Interface edits in a minibinder designed against 6-carboxy-5,6,7,8-tetrahydropterin synthase

The target is 6-carboxy-5,6,7,8-tetrahydropterin synthase, with the sequence: MPTESWSIQIDKEYLKFSAAHFLIFPDGSAERLHGHNYRVYVDLEGRLDPHGLVIDFKEVKPVVRELVDELDEHWLLPRDHPELRIDRRDDGVVEVRYRERYYAAPEEDVIVLPINNTSAENFATWIGREVHRRLAERFPDLEIRDLKVAVEETQGQRGVYRLRA

The starting minibinder has the sequence: RRRRRDTRFRTMRFRAEDGSEWEFLFMENDEDGVVRVLAFRSDADAPAFLAAREEARAAFEELRRRR

Computed backbone of the complex, before any changes:
């Protein structure tokens, strides 16, 4: 017997965020601080309800919108990189040190994420985990069977996170 | 309603009045102008950062007006 599945796919131009970052490579070298305009794509697989819906698109889009708006126009930093030091001063300045490099920014311009590097894959992971958590909280009857989040750093290049329930 | 246009990222090297040298990353968009200013330098002493940032912002805004 074939197995049937249903999903909704959300690809909206406004589901995007602009952020500064730098990658740290395996050899220990790091990019210069720079930024991208990231796009976010969401694919949600679930069970059809009695009305033929996995979930109304209008219920999912605001969750994704909240997340991209939270990240938008910030410097994104990895909490869990073993060589990156992030220190908050009493005067509202965040200092960031990597080897001989020094950076500073106002605390309000920075978001520290629970990731080990600021790759598109890790952004997709954080966003995907947050989408899952927020949907589960707001829609406790929603059965999420598969969730994919893609974060596009530049056209044609995406980091993808997938969660199978 | 959030902006619908992309943010531009620009860098500028800037010497502050106290002689310290900085490199700044500016985030700007057409509707709001400069929205964020991030700074770095390999040898910076952080105590002067906020003053240097405000000097750099003013200098960058002046360059924008002259274009």

All structures and effects on binding are computed rather than measured, reflecting how a structure prediction model judges each interface.

(1) The binder edits Phe9→Gln + Ala39→Glu are predicted to impair binding severely. In the starting design, Phe9 on the first strand lies against target Ser18, Ala19, Gly35 and His36, while Ala39 on the third strand forms a backbone hydrogen bond with target Ala104. The mutant cannot be placed reliably on the target. A polar amide probably substitutes poorly for the aromatic ring, although the new charge at position 39 may also contribute. The starting design remains the parent sequence.

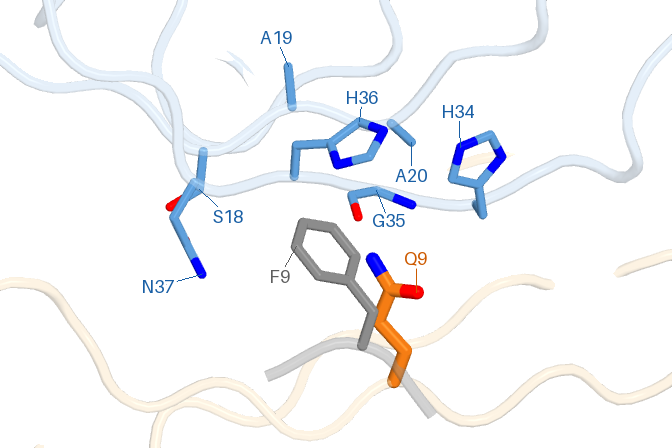
Phe9→Gln, laid onto the parent pose near target Ser18, Ala19, Gly35 and His36, with the old side chain gray, the new one orange and target residues blue. Dashes in these pictures mark polar contacts in a single prediction; the text goes by what most predictions agree on, which may be fewer bonds.

(2) With Asp30→Leu + Val37→Ala + Leu38→Phe + Ala44→Gly, the modelled interaction gets stronger. On the third strand, Leu38 touches target Leu33 and Trp75, whereas Phe38 gives up Leu33, keeps Trp75 and reaches Ala20, Ala105 and Asp109. The larger ring plausibly fills this mostly nonpolar site better, though its effect is not isolated. Position 30 makes no lasting contact, Ala37 only grazes target Pro106, and Gly44 retains little of the alanine's contact with target Tyr102. All four edits enter the parent sequence.

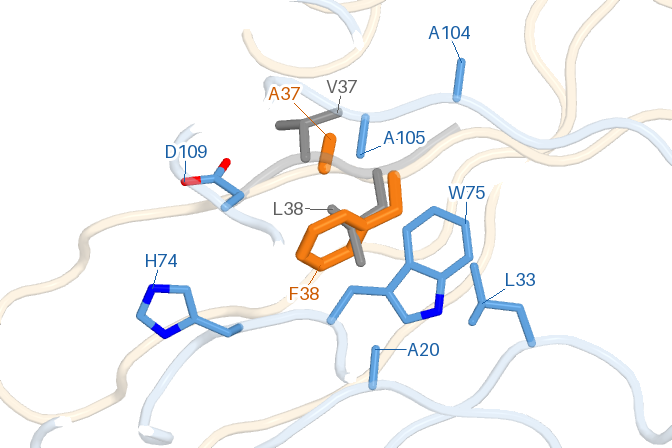
Leu38→Phe and Val37→Ala, with target Ala20, Leu33, Trp75, Ala105 and Asp109.

(3) Arg2→Leu + Asp6→Ser + Glu23→Tyr + Leu25→Tyr is predicted to be highly damaging. The edits remove the carboxylates through which binder Asp6 and Glu23 pair with target Lys16 and Arg32, respectively. They also put a bulky ring where Leu25 meets target Leu33 and His34; binder Arg2 is peripheral. No dependable complex emerges, so lost salt bridges and crowding are only possible explanations. The edits are discarded.

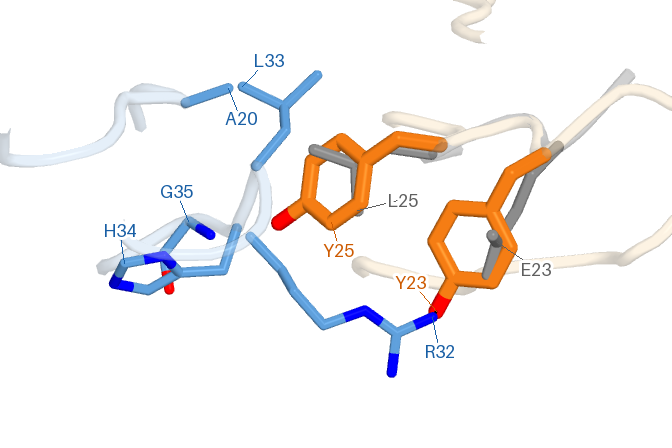
Leu25→Tyr and Glu23→Tyr beside target Arg32, Leu33 and His34.

(4) For Phe9→Gln + Arg53→Pro, predicted binding is sharply reduced. Besides losing the Phe9 ring, the binder loses a helix arginine that rests against target Pro106 and forms a salt bridge with Asp109. Proline, which lacks a backbone amide hydrogen, may also distort the helix. The mutant's placement is too uncertain to separate these effects, and the parent sequence stands.

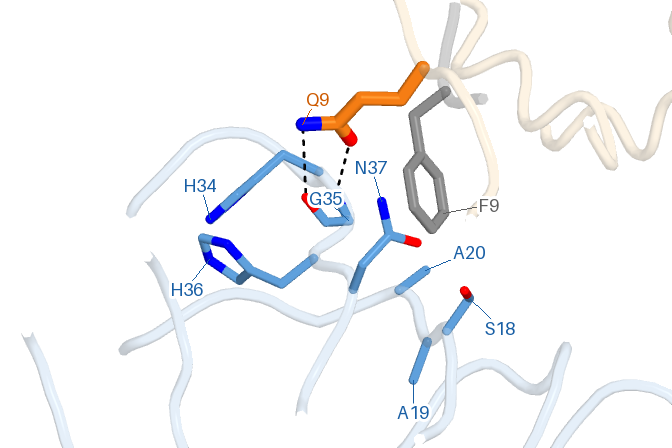
Phe9→Gln among target Ser18, Ala19, Gly35 and His36.

(5) Arg1→Ile + Leu25→Gly + Phe40→Leu + Phe49→Met is predicted to weaken binding greatly. Arg1 is marginal in the parent, but Leu25 covers target Leu33 and His34, Phe40 meets target Arg32, Leu33 and Tyr103, and Phe49 on the helix sits against target Val93, Ala104, Ala105 and Pro106. Shrinking or reshaping these side chains together probably sacrifices too much nonpolar packing. The mutant has no well-defined bound position and is not retained.

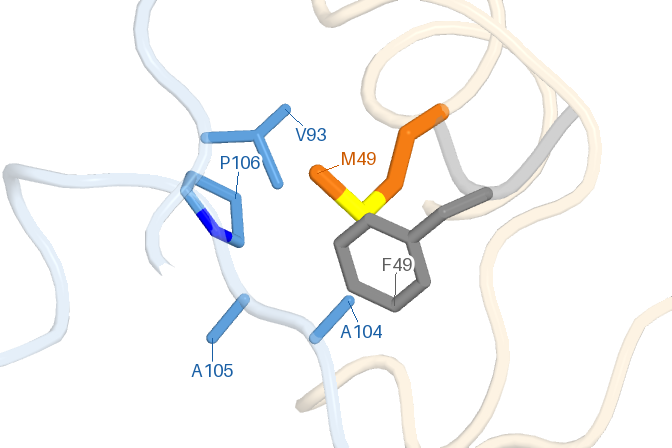
Phe49→Met against target Val93, Ala104, Ala105 and Pro106.

(6) Arg36→Lys + Arg41→Ala is predicted to improve binding. On the third strand, Arg36 forms salt bridges with target Glu73 and Asp109. Lys36 keeps the bridge to Asp109, lies against both residues and hydrogen-bonds to the Glu73 backbone, so this acidic patch still has a positive partner. Ala41 preserves the backbone hydrogen bond to target Tyr102, which needs no long side chain, and binder Ala46 gains a backbone hydrogen bond to target Glu95. Either edit could account for the gain, and both are carried forward.

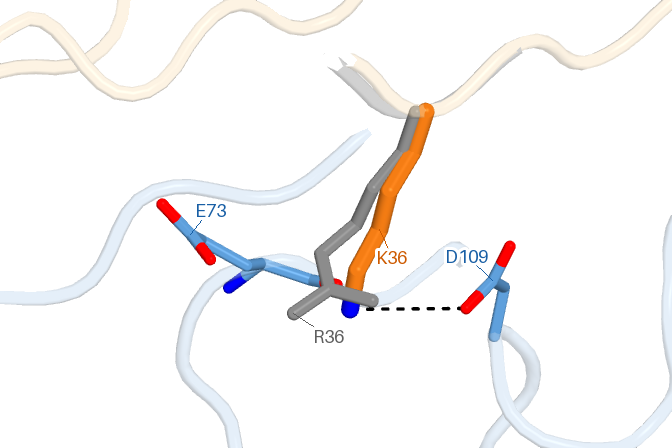
Arg36→Lys with target Glu73 and Asp109.

(7) With Phe38→Leu + Arg53→Ala, the modelled interaction gets weaker. Leu38 holds on to target Trp75 but no longer reaches Ala20, Ala105 or Asp109. Ala53 gives up both the contact with target Pro106 and the salt bridge to Asp109. New hydrogen bonds elsewhere, including binder Thr7 to target Glu73, evidently do not compensate. The result fits a preference for a ring at position 38, although the edits are confounded. Neither is kept.

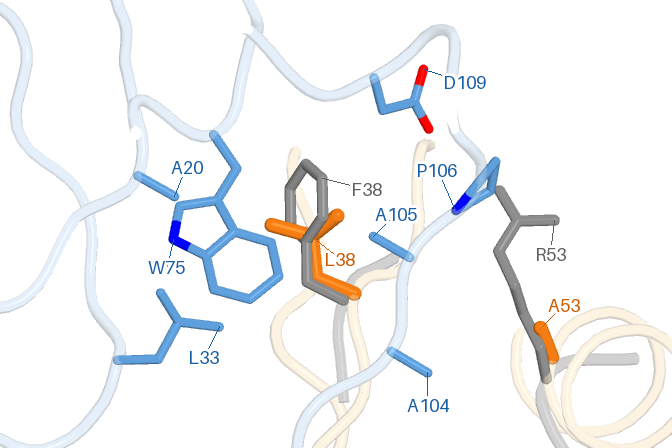
Phe38→Leu and Arg53→Ala near target Ala20, Trp75, Pro106 and Asp109.

(8) Ala39→Leu + Ala41→Leu is predicted to impair binding. Both alanines pair through their backbones with a target strand. Leu39 keeps its bond to target Ala104 and adds packing against Tyr102 and Ala104, but Leu41 loses its bond to Tyr102. Binder Trp22 also parts from target Tyr102, and binder Ala46 from target Arg89 and Val93. The added bulk may prevent close strand pairing, and the parent sequence keeps its alanines.

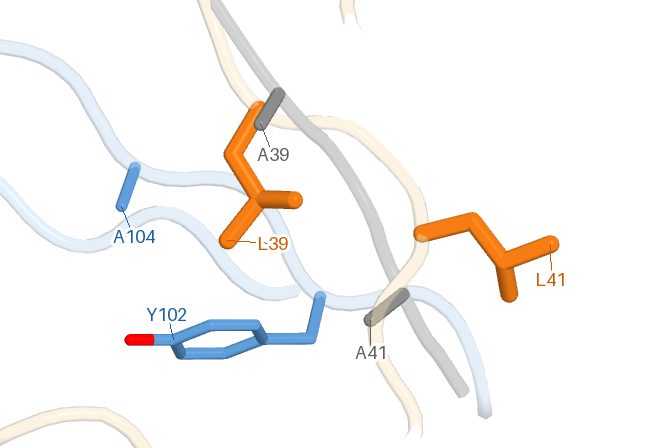
Ala39→Leu and Ala41→Leu alongside target Tyr102 and Ala104.

(9) For Arg3→Asp + Ser42→Val, predicted binding is reduced. Both positions lie in binder loops. Arg3 has no stable partner, whereas Asp3 touches target Tyr14; Ser42 brushes target Glu100, whereas Val42 makes no lasting contact. These small local changes do not readily explain the outcome, although binder Ala46 again loses target Arg89 and Val93. The mutant is set aside.

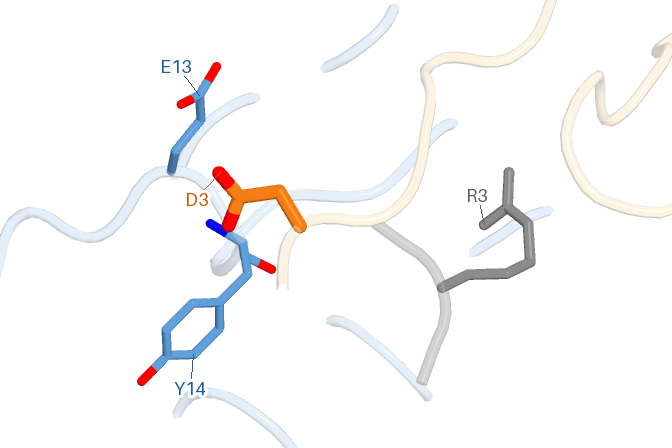
Arg3→Asp near target Glu13 and Tyr14, with the parent binder laid onto the mutant pose.

(10) Arg2→Phe + Arg5→Tyr + Phe9→Arg + Leu50→Asp is predicted to be very damaging. The loop arginines only skim the target in the parent. The other edits replace hydrophobic interface residues with charged ones: Phe9 against target Ser18, Ala19, Gly35 and His36, and Leu50 against target Val93. The cost of burying charge is a likely cause, but there is no trustworthy model of the complex to confirm it. None of the edits is adopted.

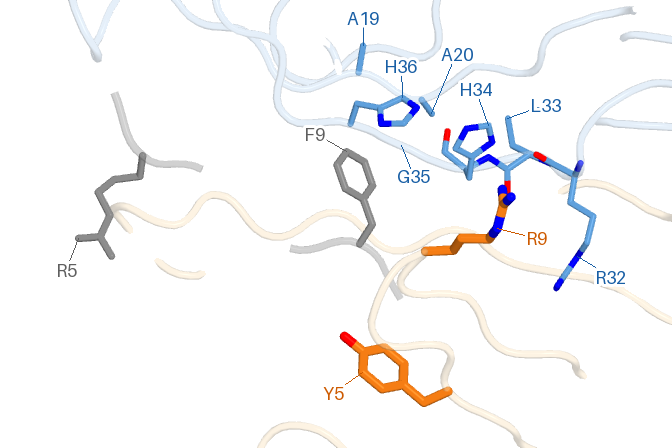
Phe9→Arg and Arg5→Tyr, laid onto the parent pose, with target Ala19, Gly35 and His36.

(11) Arg3→Val + Arg5→Met + Asp43→Met + Gly44→Ala is predicted to weaken binding. Val3 gains contact with target Glu13, while the methionines hardly engage the target. In the loop before the helix, Ala44 loses the backbone hydrogen bond that glycine makes to target Arg97, and nearby Ala46 loses its interactions with target Arg89, Val93 and Glu95. Glycine may permit a turn that seats the helix more closely. The parent sequence is retained.

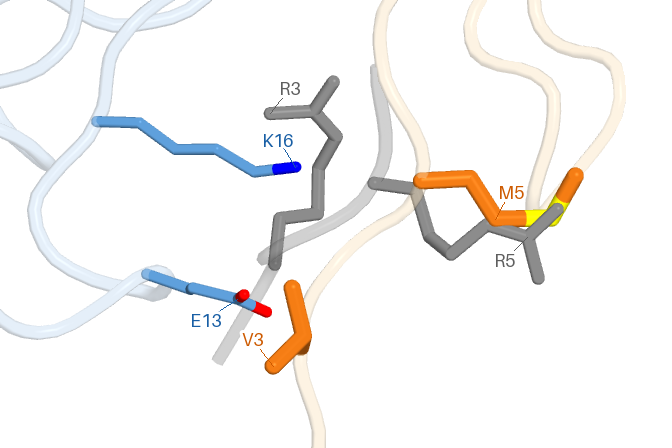
Arg3→Val and Arg5→Met near target Glu13 and Lys16, with the parent binder laid onto the mutant pose.

(12) After Phe38→Leu + Phe40→Thr + Gly44→Ile + Phe60→Tyr, the modelled interaction gets weaker. Leu38 reaches target Trp75 and Ala105 but not Ala20 or Asp109, and Ile44 lacks the backbone bond to target Arg97. Thr40 still touches target Tyr103, and position 60 stays outside the interface. The losses at positions 38 and 44 echo mutants 7 and 11, making these the likelier causes. The edits are dropped.

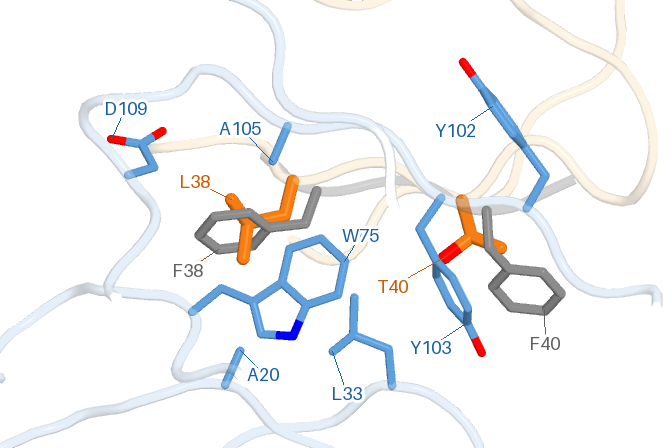
Phe38→Leu and Phe40→Thr with target Ala20, Trp75, Tyr103 and Ala105.

(13) Phe9→Leu + Phe38→Ala is predicted to be damaging. Leu9 keeps target Gly35 and His36 but loses Ser18 and Ala19, while Ala38 retains only target Trp75. The salt bridges from binder Lys36 and Arg53 to target Asp109 also disappear. The penalty is milder than in mutants carrying Gln9 or Arg9, suggesting that a smaller hydrophobic residue partly replaces the ring, although the accompanying edits differ. Both phenylalanines stay.

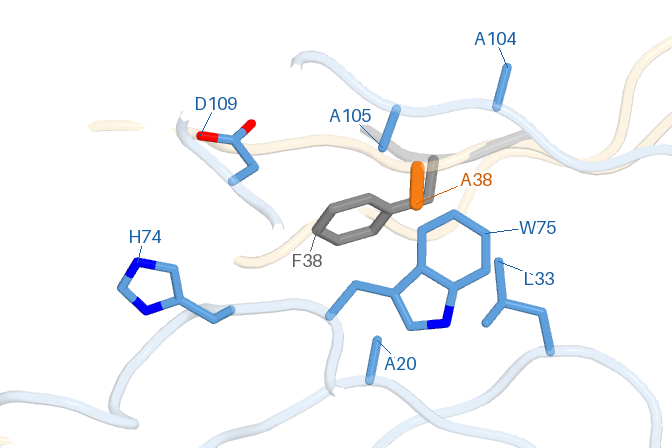
Phe38→Ala among target Ala20, Trp75, Ala105 and Asp109.

(14) Thr11→Ile + Phe40→Lys is predicted to strengthen binding. On the first strand, Ile11 settles against target Arg32, which threonine scarcely reaches. Lys40 keeps the contact with target Tyr103 and also lies along Arg101, where packing between the aliphatic segments may offset the closeness of like charges. Binder Asp43 gains a salt bridge to target Arg97 and binder Leu25 reaches target Ala20, while binder Arg53 loses its bridge to target Asp109. The two edits cannot be credited separately, and both join the parent sequence.

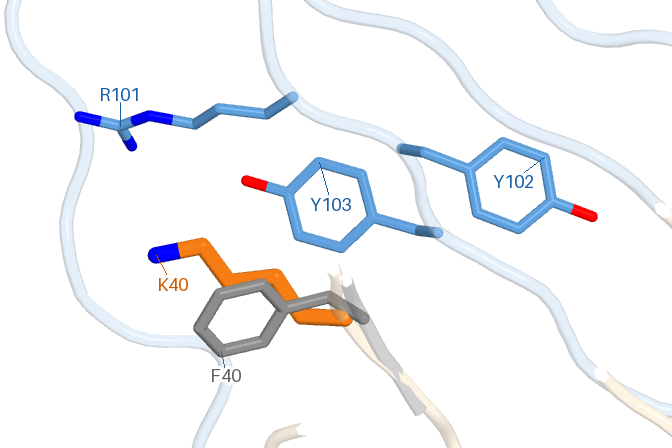
Phe40→Lys beside target Arg101, Tyr102 and Tyr103.

(15) With Ala39→Gly + Glu61→Asp, predicted binding is essentially unchanged. Gly39 maintains the backbone hydrogen bond to target Ala104, suggesting that the methyl group is dispensable, and helix position 61 makes no lasting contact in either form. Binder Asp43 and Gly44 lose their bonds to target Arg97, while binder Arg53 regains its bridge to target Asp109, perhaps in compensation. The parent sequence is not replaced.

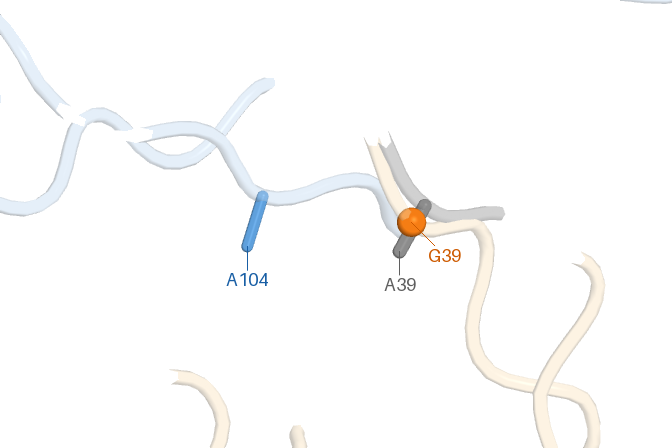
Ala39→Gly opposite target Ala104.

(16) Arg4→Lys + Leu25→Thr is predicted to be tolerated, with no clear gain or loss. Arg4 only grazes target Lys16, whereas Lys4 contacts Tyr14 and Lys16 and forms salt bridges with target Asp69 and Asp72. On the second strand, Thr25 loses target Ala20 but stays against Leu33 and His34 and hydrogen-bonds to the Leu33 backbone. The effects may cancel, or contacts from a flexible terminus may count for little. Neither edit is carried forward.

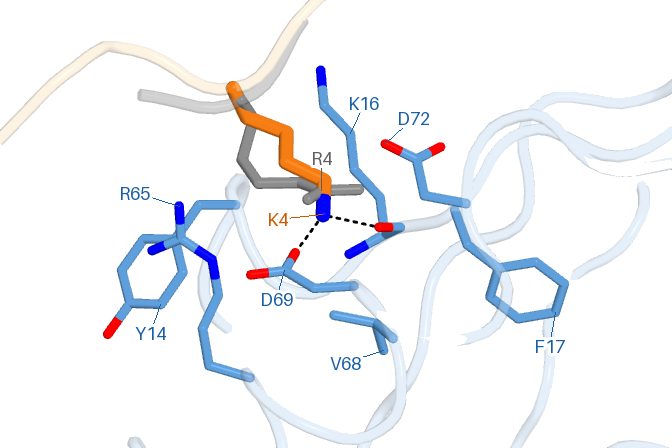
Arg4→Lys with target Tyr14, Lys16, Asp69 and Asp72.

(17) With Glu23→Asp + Phe38→Lys + Asp45→Arg + Phe49→Trp, the modelled interaction gets much weaker. Judging from the parent, Lys38 brings charge to the site around target Trp75, and Trp49 may be too large for the surface at target Val93 and Pro106. Asp23 has less reach toward target Arg32, and Arg45 reverses the charge of a loop residue whose backbone bonds to target Tyr102. Without a reliable bound arrangement, the cause remains open. The mutant is discarded.

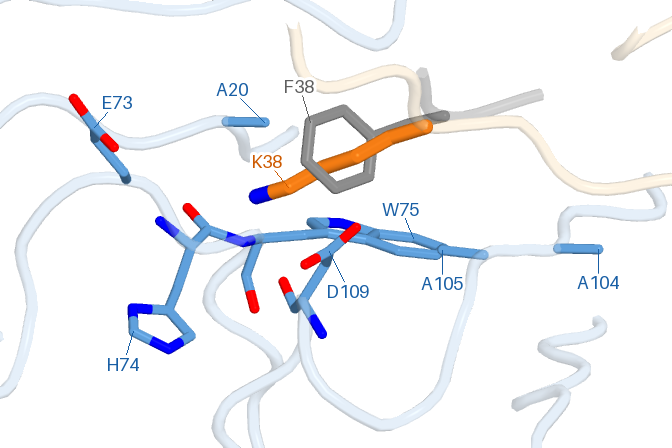
Phe38→Lys, laid onto the parent pose, near target Ala20, Trp75, Ala105 and Asp109.

(18) Leu25→Met + Ala46→Tyr is predicted to impair binding greatly. Met25 matches leucine's contacts with target Ala20, Leu33 and His34. At the start of the helix, Tyr46 loses target Val93 but lies against Arg89, Glu95 and Tyr102, hydrogen-bonding to the latter two. Elsewhere, binder Ile11, Trp22 and Phe38 separate from target Arg32, Tyr102 and Ala20, respectively. The large ring may shift the binder, though the contacts hardly explain so large a penalty. The parent sequence stands.

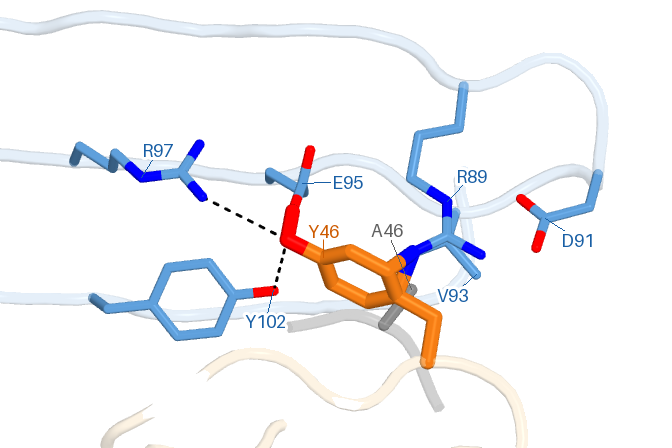
Ala46→Tyr among target Arg89, Val93, Glu95 and Tyr102.

(19) For Leu25→Val + Lys36→Tyr + Ala41→Ile + Phe49→Val, predicted binding is drastically reduced. Tyr36 removes the charge that pairs with target Asp109, and Ile41 adds bulk where the backbone meets target Tyr102. The valines shorten the side chains facing target Leu33 and His34 (position 25) and Val93 and Pro106 (position 49). Any of these could contribute, as the mutant cannot be positioned with confidence. The edits are not kept.

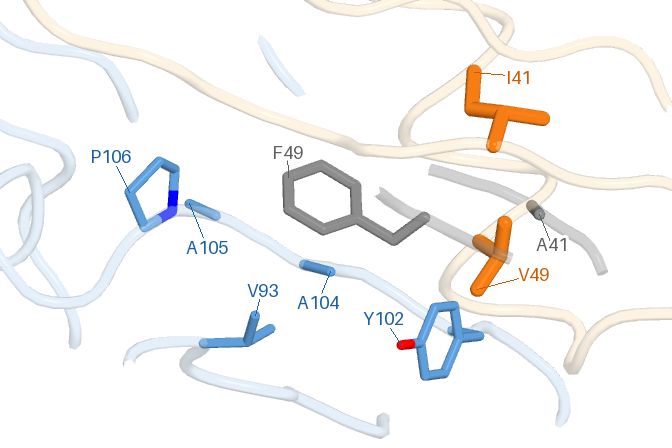
Phe49→Val and Ala41→Ile, laid onto the parent pose, with target Val93, Tyr102 and Pro106.

The best design overall is mutant 14, whose predicted binding is greatly improved over the start and whose interface is modelled with confidence. It carries Thr11→Ile + Asp30→Leu + Arg36→Lys + Val37→Ala + Leu38→Phe + Phe40→Lys + Arg41→Ala + Ala44→Gly.

Its sequence is: RRRRRDTRFRIMRFRAEDGSEWEFLFMENLEDGVVKAFAKASDGDAPAFLAAREEARAAFEELRRRR

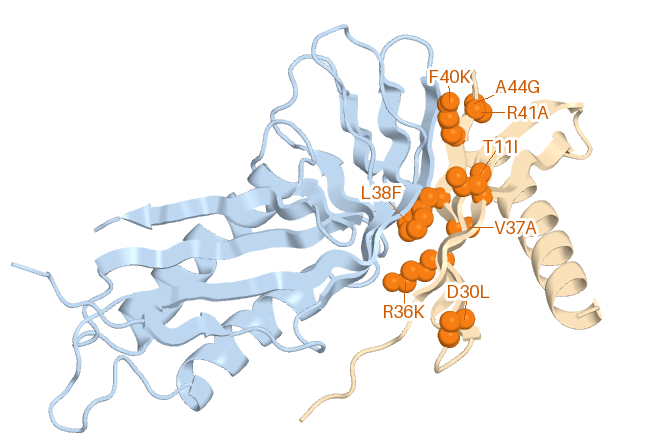
The whole final complex, with the target pale blue, the binder pale orange and side chains that differ from the start as orange spheres.

Because every mutant combines edits, the preferences of single positions are inferences. The predictions favor phenylalanine at three binder positions: 9, against target Ser18, Ala19, Gly35 and His36; 38, against target Ala20, Trp75 and Ala105; and 49, against target Val93 and Ala104 to Pro106. Around these anchors they favor Lys36 at the acidic patch of target Glu73 and Asp109, Ile11 and Glu23 beside target Arg32, and Lys40 along target Arg101 and Tyr103. Position 25 suits a moderately sized residue over target Leu33 and His34, with leucine retained and threonine apparently tolerated.

Where the binder's backbone approaches the target, the predictions favor small residues: alanine or glycine at 39 and alanine at 41 for pairing with target Ala104 and Tyr102, glycine at 44 near target Arg97, and alanine at 46 against target Arg89 and Val93. They disfavor bulk along this stretch, as well as smaller, polar or charged replacements for the aromatic anchors, and they show no clear benefit from extra contacts at the binder's N-terminus.